# A minibinder against the HMA domain of copper-transporting ATPase 2

The starting design is a 94-residue minibinder that rests its first and fourth helices against an HMA domain of rat copper-transporting ATPase 2. All structures here, and all judgments of whether a mutation strengthens, weakens or preserves binding, are computed rather than measured.

Target sequence: QKCFVQIKGMTCASCVSNIERSLQRHAGILSVLVALMSGKAEVKYDPEVIQSPRIAQLIEDLGFEAA

Starting design: SLSPEEKAREFRRIRDFNVEALKDDLPLLLPKVRPGDRRDFARRFRRLISLVAEGRIRDAERVFLEIRRKYPEVIGEEYAKEQMNMFARLKALQ

Predicted complex (target, then binder):
Amino acid sequence: QKCFVQIKGMTCASCVSNIERSLQRHAGILSVLVALMSGKAEVKYDPEVIQSPRIAQLIEDLGFEAA
Amino acid sequence: SLSPEEKAREFRRIRDFNVEALKDDLPLLLPKVRPGDRRDFARRFRRLISLVAEGRIRDAERVFLEIRRKYPEVIGEEYAKEQMNMFARLKALQ
């Protein structure tokens, strides 16, 4: 399963890496792709393990606005 | 480690995501380019997009570095780091 998230507040390449690494530590998240300038992210996940509202919350916990 | 088939799928996924991201980036970058340089910048940037879409990642990287060298005021350090990471990820899957 894939979900697409708009992320606001990213200003640097390390922010992208931090989001990718932090999300990938969670069970059920298989891959994360983030585009810095546009703020678009694609998250591949296992819906039997984690759901998209939880994924958005994880991004917000890192200090970014997620939609 | 990934099988050749898994690598190919992952390559296509990352490639396709980044082709769309680069297409989104162009209109955001163009206002930073002097009006008289916009046609040249757009031509080079579209060449970059085309090379990524074709899977010609080493060529795409070369074109990107040419763009950065010619337009350093447009291609900042953080954007360049992100694109270089993309090239590295795609090369690792080929």

On binder helix 1, R13, I14 and F17 cover a target strand around L33, and R13 and D24 form salt bridges with the target's E42 and K40, respectively. Binder residues D25, L28 and L29 join Y79 of helix 4 around M37, in a target loop. Also on helix 4, E78 meets target C12 and A13, K81 lies against A13, E82 touches L36, and R89 pairs with target E20.

## The target's strands and their edge

Grafting E82->H onto the starting design improves its predicted grip on the target. The helix 4 glutamate lies against target L36 and hydrogen-bonds to its backbone. Histidine still touches L36, reaches target V16 and bonds to the backbone of V34 instead. Its ring may suit a site that mixes nonpolar side chains with exposed backbone. Binder E10 and R89 also gain hydrogen bonds, to target S31 and the V32 backbone respectively. The mutation is kept.

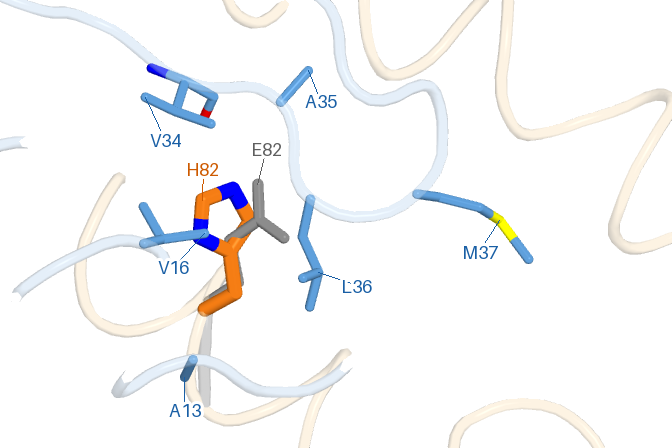
E82->H, with the old side chain in gray, the new one in orange, and target residues including V16, V34 and L36 in blue. Each close-up shows one of several predicted models, with close polar atoms joined by dashes; the description keeps to bonds found in a majority of the models.

The binder with R13->D is a stronger predicted hit than the best design so far. Arginine bonds to target S31, pairs with E42 and touches L33, but it also brings a positive charge close to target K44. Aspartate trades these contacts for a salt bridge with K44, and the new bonds from binder E10 and R89 disappear. Relief of charge repulsion plausibly outweighs the losses. D13 is carried forward with H82.

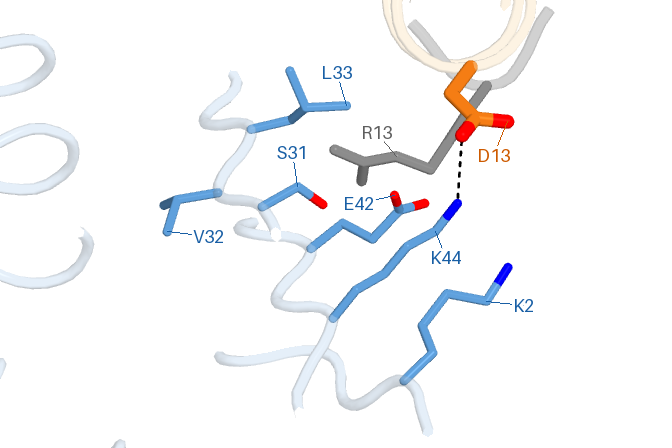
R13->D beside target S31, L33, E42 and K44.

## The loops around target C12 and M37

The computed binding outlook for E78->D with Y79->I is likely negative. On helix 4, aspartate retains the contacts with target C12 and the A13 backbone, and isoleucine touches M37 as tyrosine does. Both side chains are smaller, but the contacts do not show which is responsible. Neither is kept.

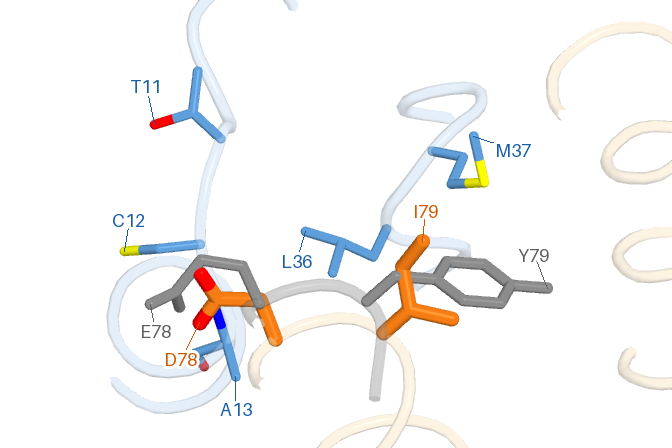
E78->D and Y79->I near target C12, A13, L36 and M37.

For the variant with E78->D alone, predicted binding probably deteriorates. Aspartate again touches target C12 and bonds to the A13 backbone, while binder R89 gains a bond to the target's V32 backbone, as it does in the paired variant. Shortening this side chain is therefore enough to hurt, perhaps because glutamate reaches the loop with less strain. E78 stays.

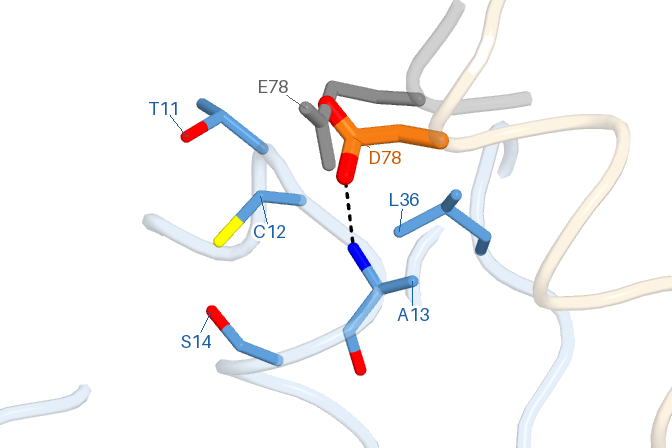
E78->D with target T11, C12, A13 and S14.

Adding A21->L and Y79->I to the best design so far loosens its modelled grip. On helix 1, alanine only grazes target A35, whereas leucine settles against it, and binder H82 now reaches A35 too. Position 79 still meets target M37. The added contact does not explain the decline, and the two mutations cannot be judged separately. Both are dropped.

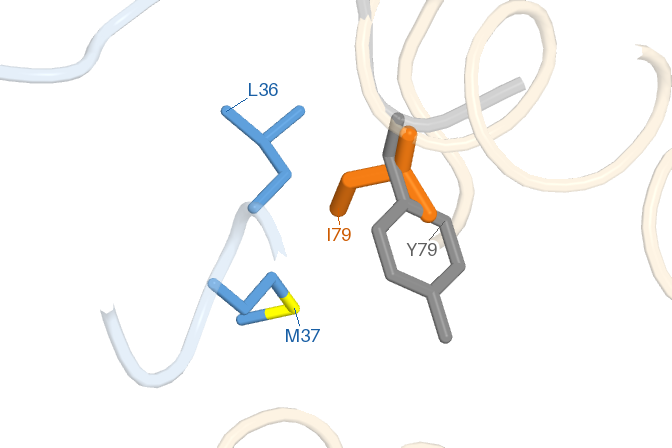
Y79->I next to target L36 and M37.

With D25->M, the binder is predicted to be a far weaker hit than the best design so far. Either side chain touches target M37 from helix 1, but with methionine present, binder L28 and L29 lose their hold on it. The longer side chain may crowd out its neighbours, spoiling an existing nonpolar cluster. D25 is retained.

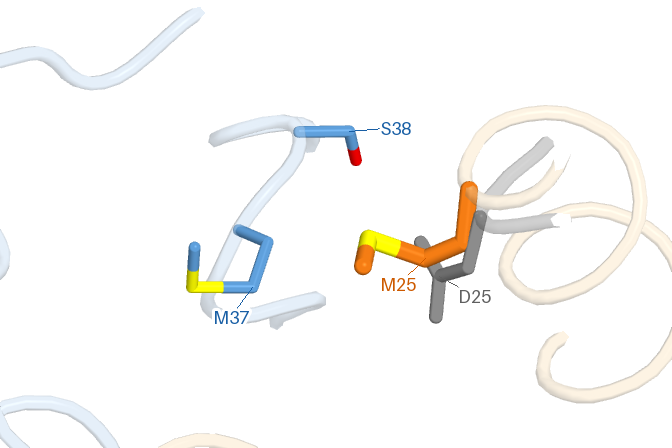
D25->M beside target M37 and S38.

## Along helix 1, from target L33 to K40

For I14->W, the predicted outlook is strongly negative. Tryptophan rests on target L33 just as isoleucine does, and binder H82 even gains a bond to the target's L36 backbone. The contacts leave the large loss unexplained, though the bulky indole may fit poorly between helix and strand. I14 stays.

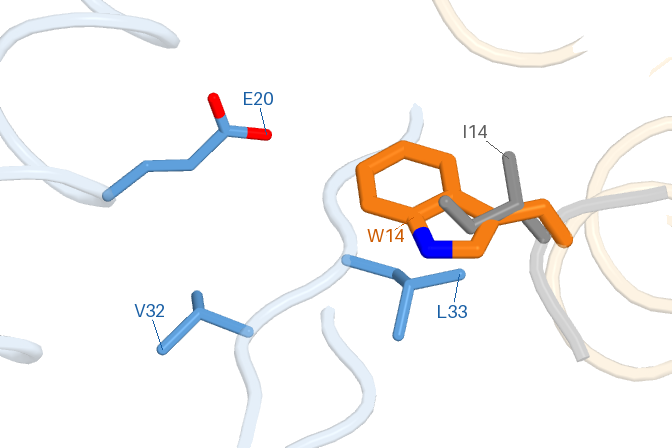
I14->W with target E20, V32 and L33.

For the variant combining L29->V and Y79->I, modelled binding probably weakens. Both smaller side chains still touch target M37, and I79 also reaches target L36. They may enclose the methionine less snugly. Every variant containing Y79->I has fared worse, but always with a second mutation, so its own effect is unknown. The pair is discarded.

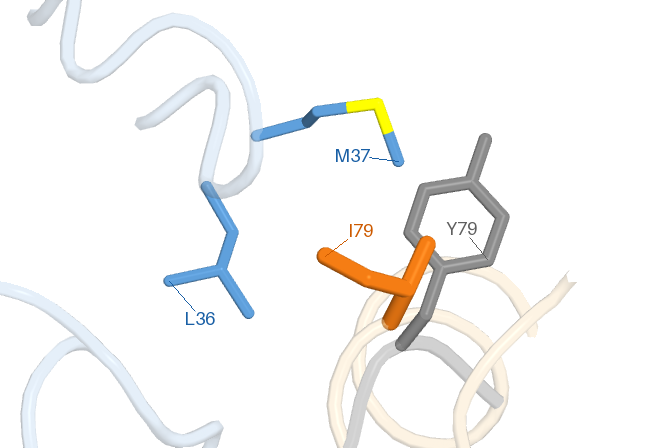
Y79->I alongside target L36 and M37.

Putting D24->A into the best design so far is expected to loosen its grip. Aspartate forms a salt bridge with target K40, while alanine makes no lasting contact with the target. Loss of that charge pairing is the simplest explanation, and D24 remains.

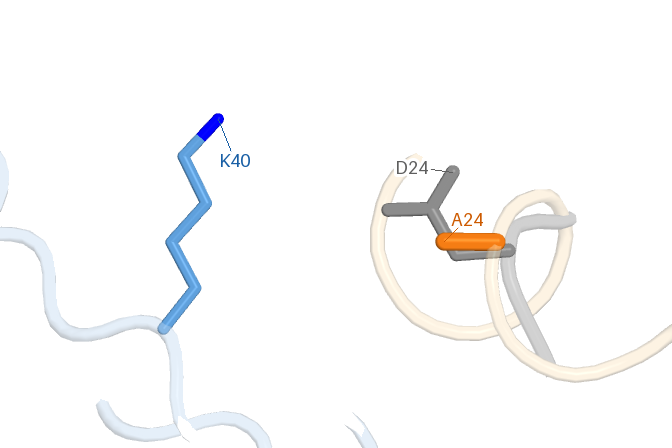
D24->A opposite target K40.

## The target's helix and the neighbouring strands

The binder carrying H82->I is a much weaker predicted hit than the best design so far. Isoleucine keeps the contacts with target V16 and L36 and adds A13, but its side chain cannot hydrogen-bond to the V34 backbone. A new salt bridge between binder D13 and target K2 does not make up the difference. The site seems to prefer histidine's flat shape or polarity to branched nonpolar bulk, and H82 stays.

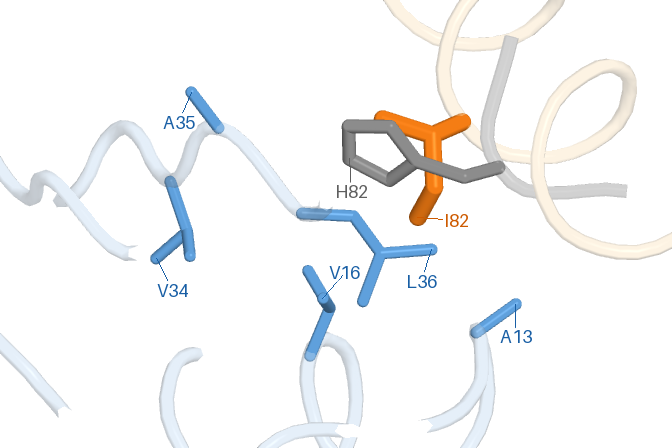
H82->I among target A13, V16, V34 and L36.

The computed outlook for D13->M is likely neutral. Methionine gives up the salt bridge with target K44 and instead lies across S31, L33 and K44. Packing apparently can replace charge pairing here, and both residues avoid arginine's positive charge. With no clear gain, D13 is retained.

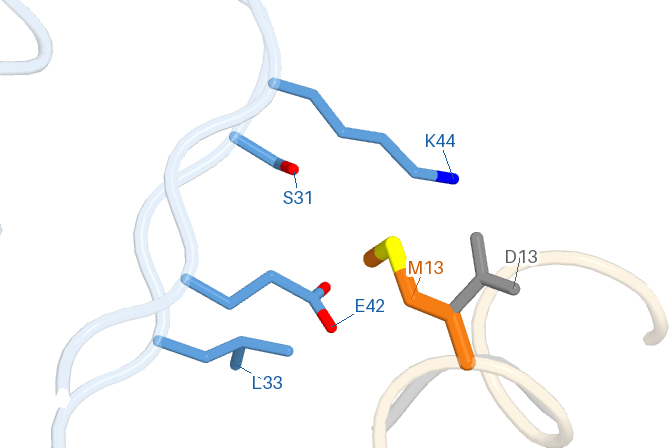
D13->M near target S31, L33, E42 and K44.

For the E78->L variant, predicted binding probably declines. Leucine touches target C12, A13 and L36 but loses glutamate's bond to the A13 backbone. Elsewhere, binder E10 and D13 gain contacts with target K44 and binder A21 with target A35, while binder H82 leaves target V16. Extra nonpolar contact seems a poor exchange for a well-placed hydrogen bond. The mutation is dropped.

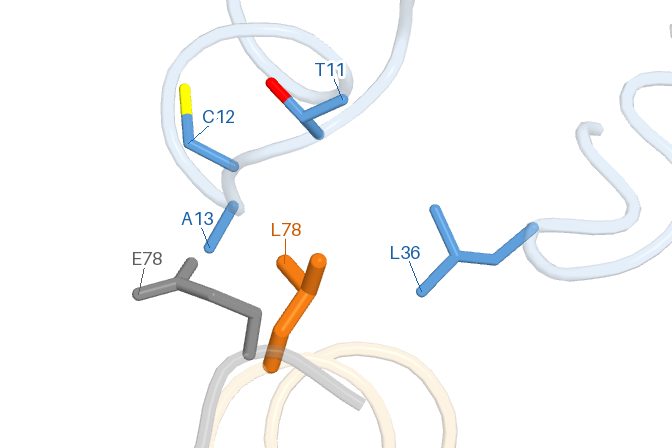
E78->L beside target C12, A13 and L36.

Grafting D13->Q and A21->E onto the best design so far tightens its predicted grip. Glutamine replaces the salt bridge to target K44 with hydrogen bonds to S31 and E42, while lying against L33 and K44. Glutamate rests on target A35, which alanine only brushes, and bonds to the L36 backbone. Meanwhile, binder D24 loses its bridge to target K40, and binder H82 its bond to target V34. Longer polar side chains may help by both packing and bonding, although neither mutation can be credited alone. Both are carried forward.

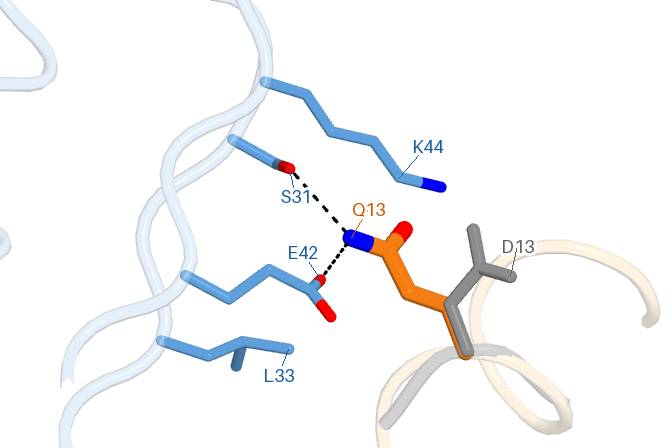
D13->Q with target S31, L33, E42 and K44.

In this new background, the binder with E78->L is a far weaker predicted hit than the best design so far. Leucine again touches target C12, A13 and L36 at the cost of the A13 backbone bond. This time no other contacts shift, which strengthens the inference that glutamate's polar tip matters. E78 is kept.

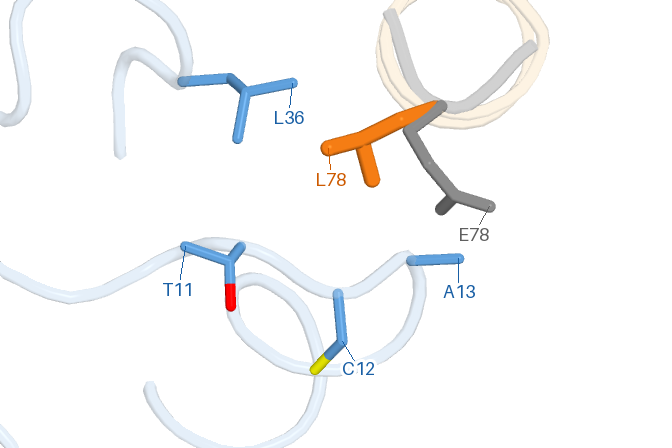
E78->L near target T11, C12, A13 and L36.

## The strand-facing surface and the binder's periphery

The modelled binding outlook for A88->D is likely neutral. Neither alanine nor aspartate at this helix 4 position holds a contact with the target, so the added charge presumably has no partner there. A88 stays.

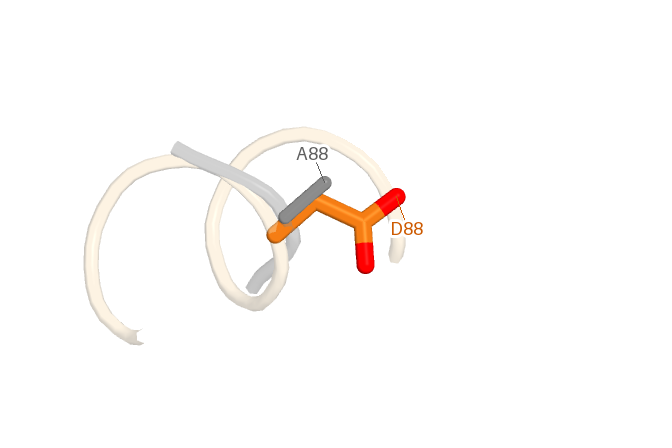
A88->D, with no target residue close enough to draw.

For the F17->Y variant, computed binding probably worsens. Phenylalanine on helix 1 covers target L33, V34, A35 and E42. Tyrosine keeps those contacts and adds hydrogen bonds to the backbone of target L33, A35 and K40, so the contacts alone do not explain the loss. Burying a hydroxyl means stripping away its water, which may cost more than the new bonds return. F17 is retained.

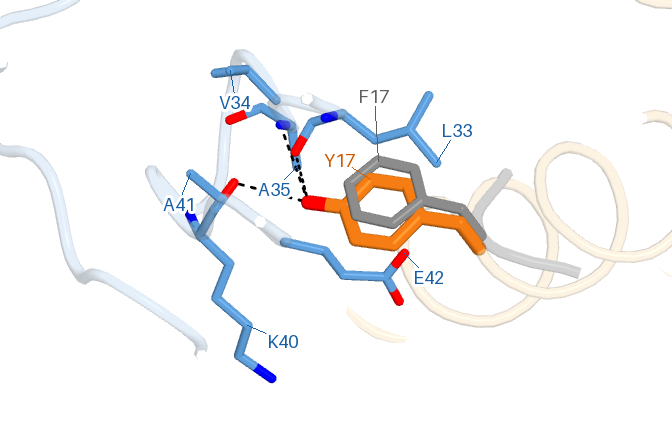
F17->Y with target L33, V34, A35, K40 and E42.

Introducing N18->F into the best design so far leaves its predicted grip about the same. Neither residue engages the target from this helix 1 position. Binder D24 regains its bridge to target K40, and binder H82 bonds to the target backbone at V34 and L36, but these indirect changes bring no clear benefit. The mutation is not adopted.

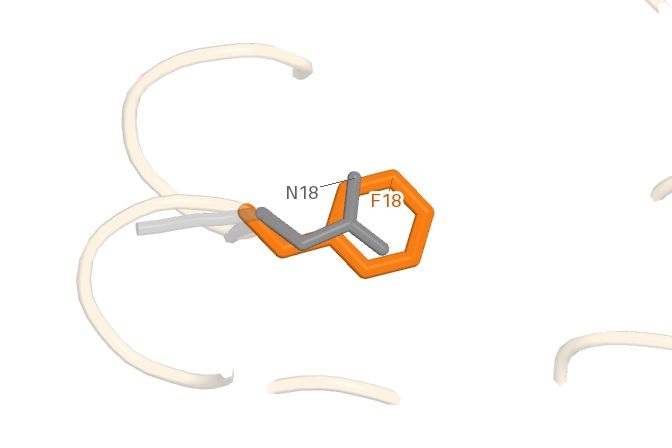
N18->F, with no target residue near enough to show.

The binder with R12->E is predicted to be comparable to the best design so far. The mutation reverses a charge on helix 1, but neither side chain has a stable target contact, which probably explains the indifference. R12 remains.

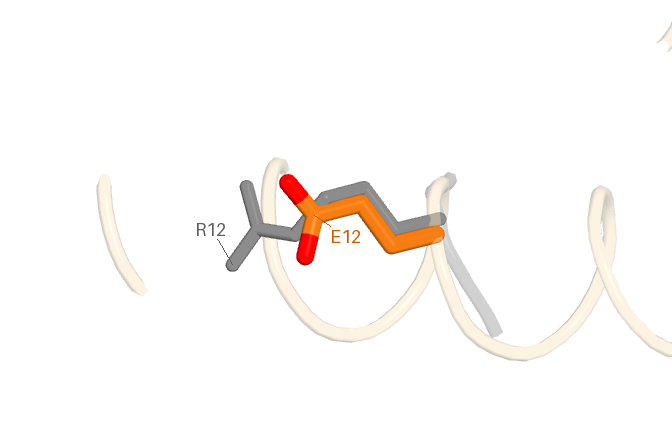
R12->E, with no target residue within drawing range.

For R38->K, the predicted outlook is likely neutral. This swap on binder helix 2 preserves the positive charge, and neither residue makes lasting contact with the target. It is not carried forward.

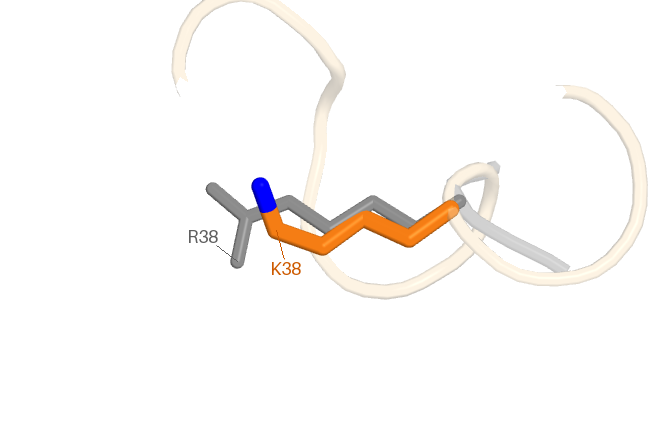
R38->K, with no target residue close enough to appear.

## What this target wants from a binder

The best design overall differs from the start by R13->Q, A21->E and E82->H. It is predicted to bind far better than the starting design, and its interface is modelled with confidence.

Final design: SLSPEEKAREFRQIRDFNVEELKDDLPLLLPKVRPGDRRDFARRFRRLISLVAEGRIRDAERVFLEIRRKYPEVIGEEYAKHQMNMFARLKALQ

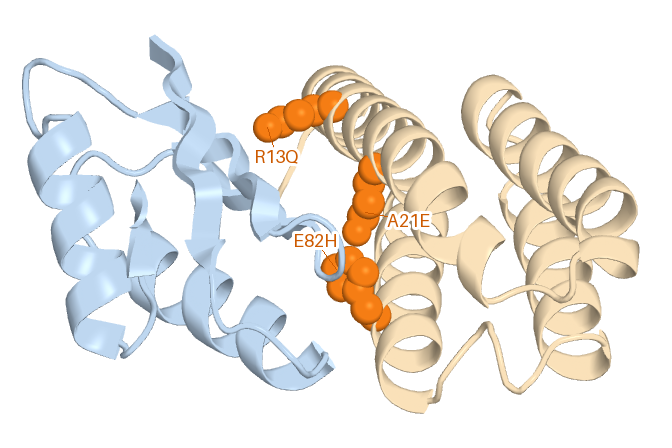
The whole final complex, with the target in pale blue, the binder in pale orange, and the changed side chains Q13, E21 and H82 as orange spheres.

On helix 1, the predictions favor isoleucine at 14 and phenylalanine at 17 over the target's L33 strand, flanked by polar side chains long enough to pack and hydrogen-bond. Q13 and E21 do this as a pair, and aspartate or methionine at 13 also appears preferable to arginine beside target K44. Around target M37, the predictions favor keeping binder D25, L28, L29 and Y79 together, although only D25 is tested alone. Aspartate at 24 is preferred to alanine where it pairs with target K40, a bridge absent from the final model.

On helix 4, the predictions favor glutamate at 78, reaching the target's A13 backbone, and histidine at 82, against target V16 and L36. Binder R89 keeps its salt bridge with target E20 but is never varied.

The predictions argue most strongly against tryptophan at binder position 14, methionine at 25, leucine at 78 and isoleucine at 82, and also against aspartate at 78 and tyrosine at 17. The mutations tried away from the interface, at 12, 18, 38 and 88, make little difference. Adding contacts or nonpolar bulk does not reliably improve predicted binding, which seems to depend on matching each side chain's length, shape and polarity to its site.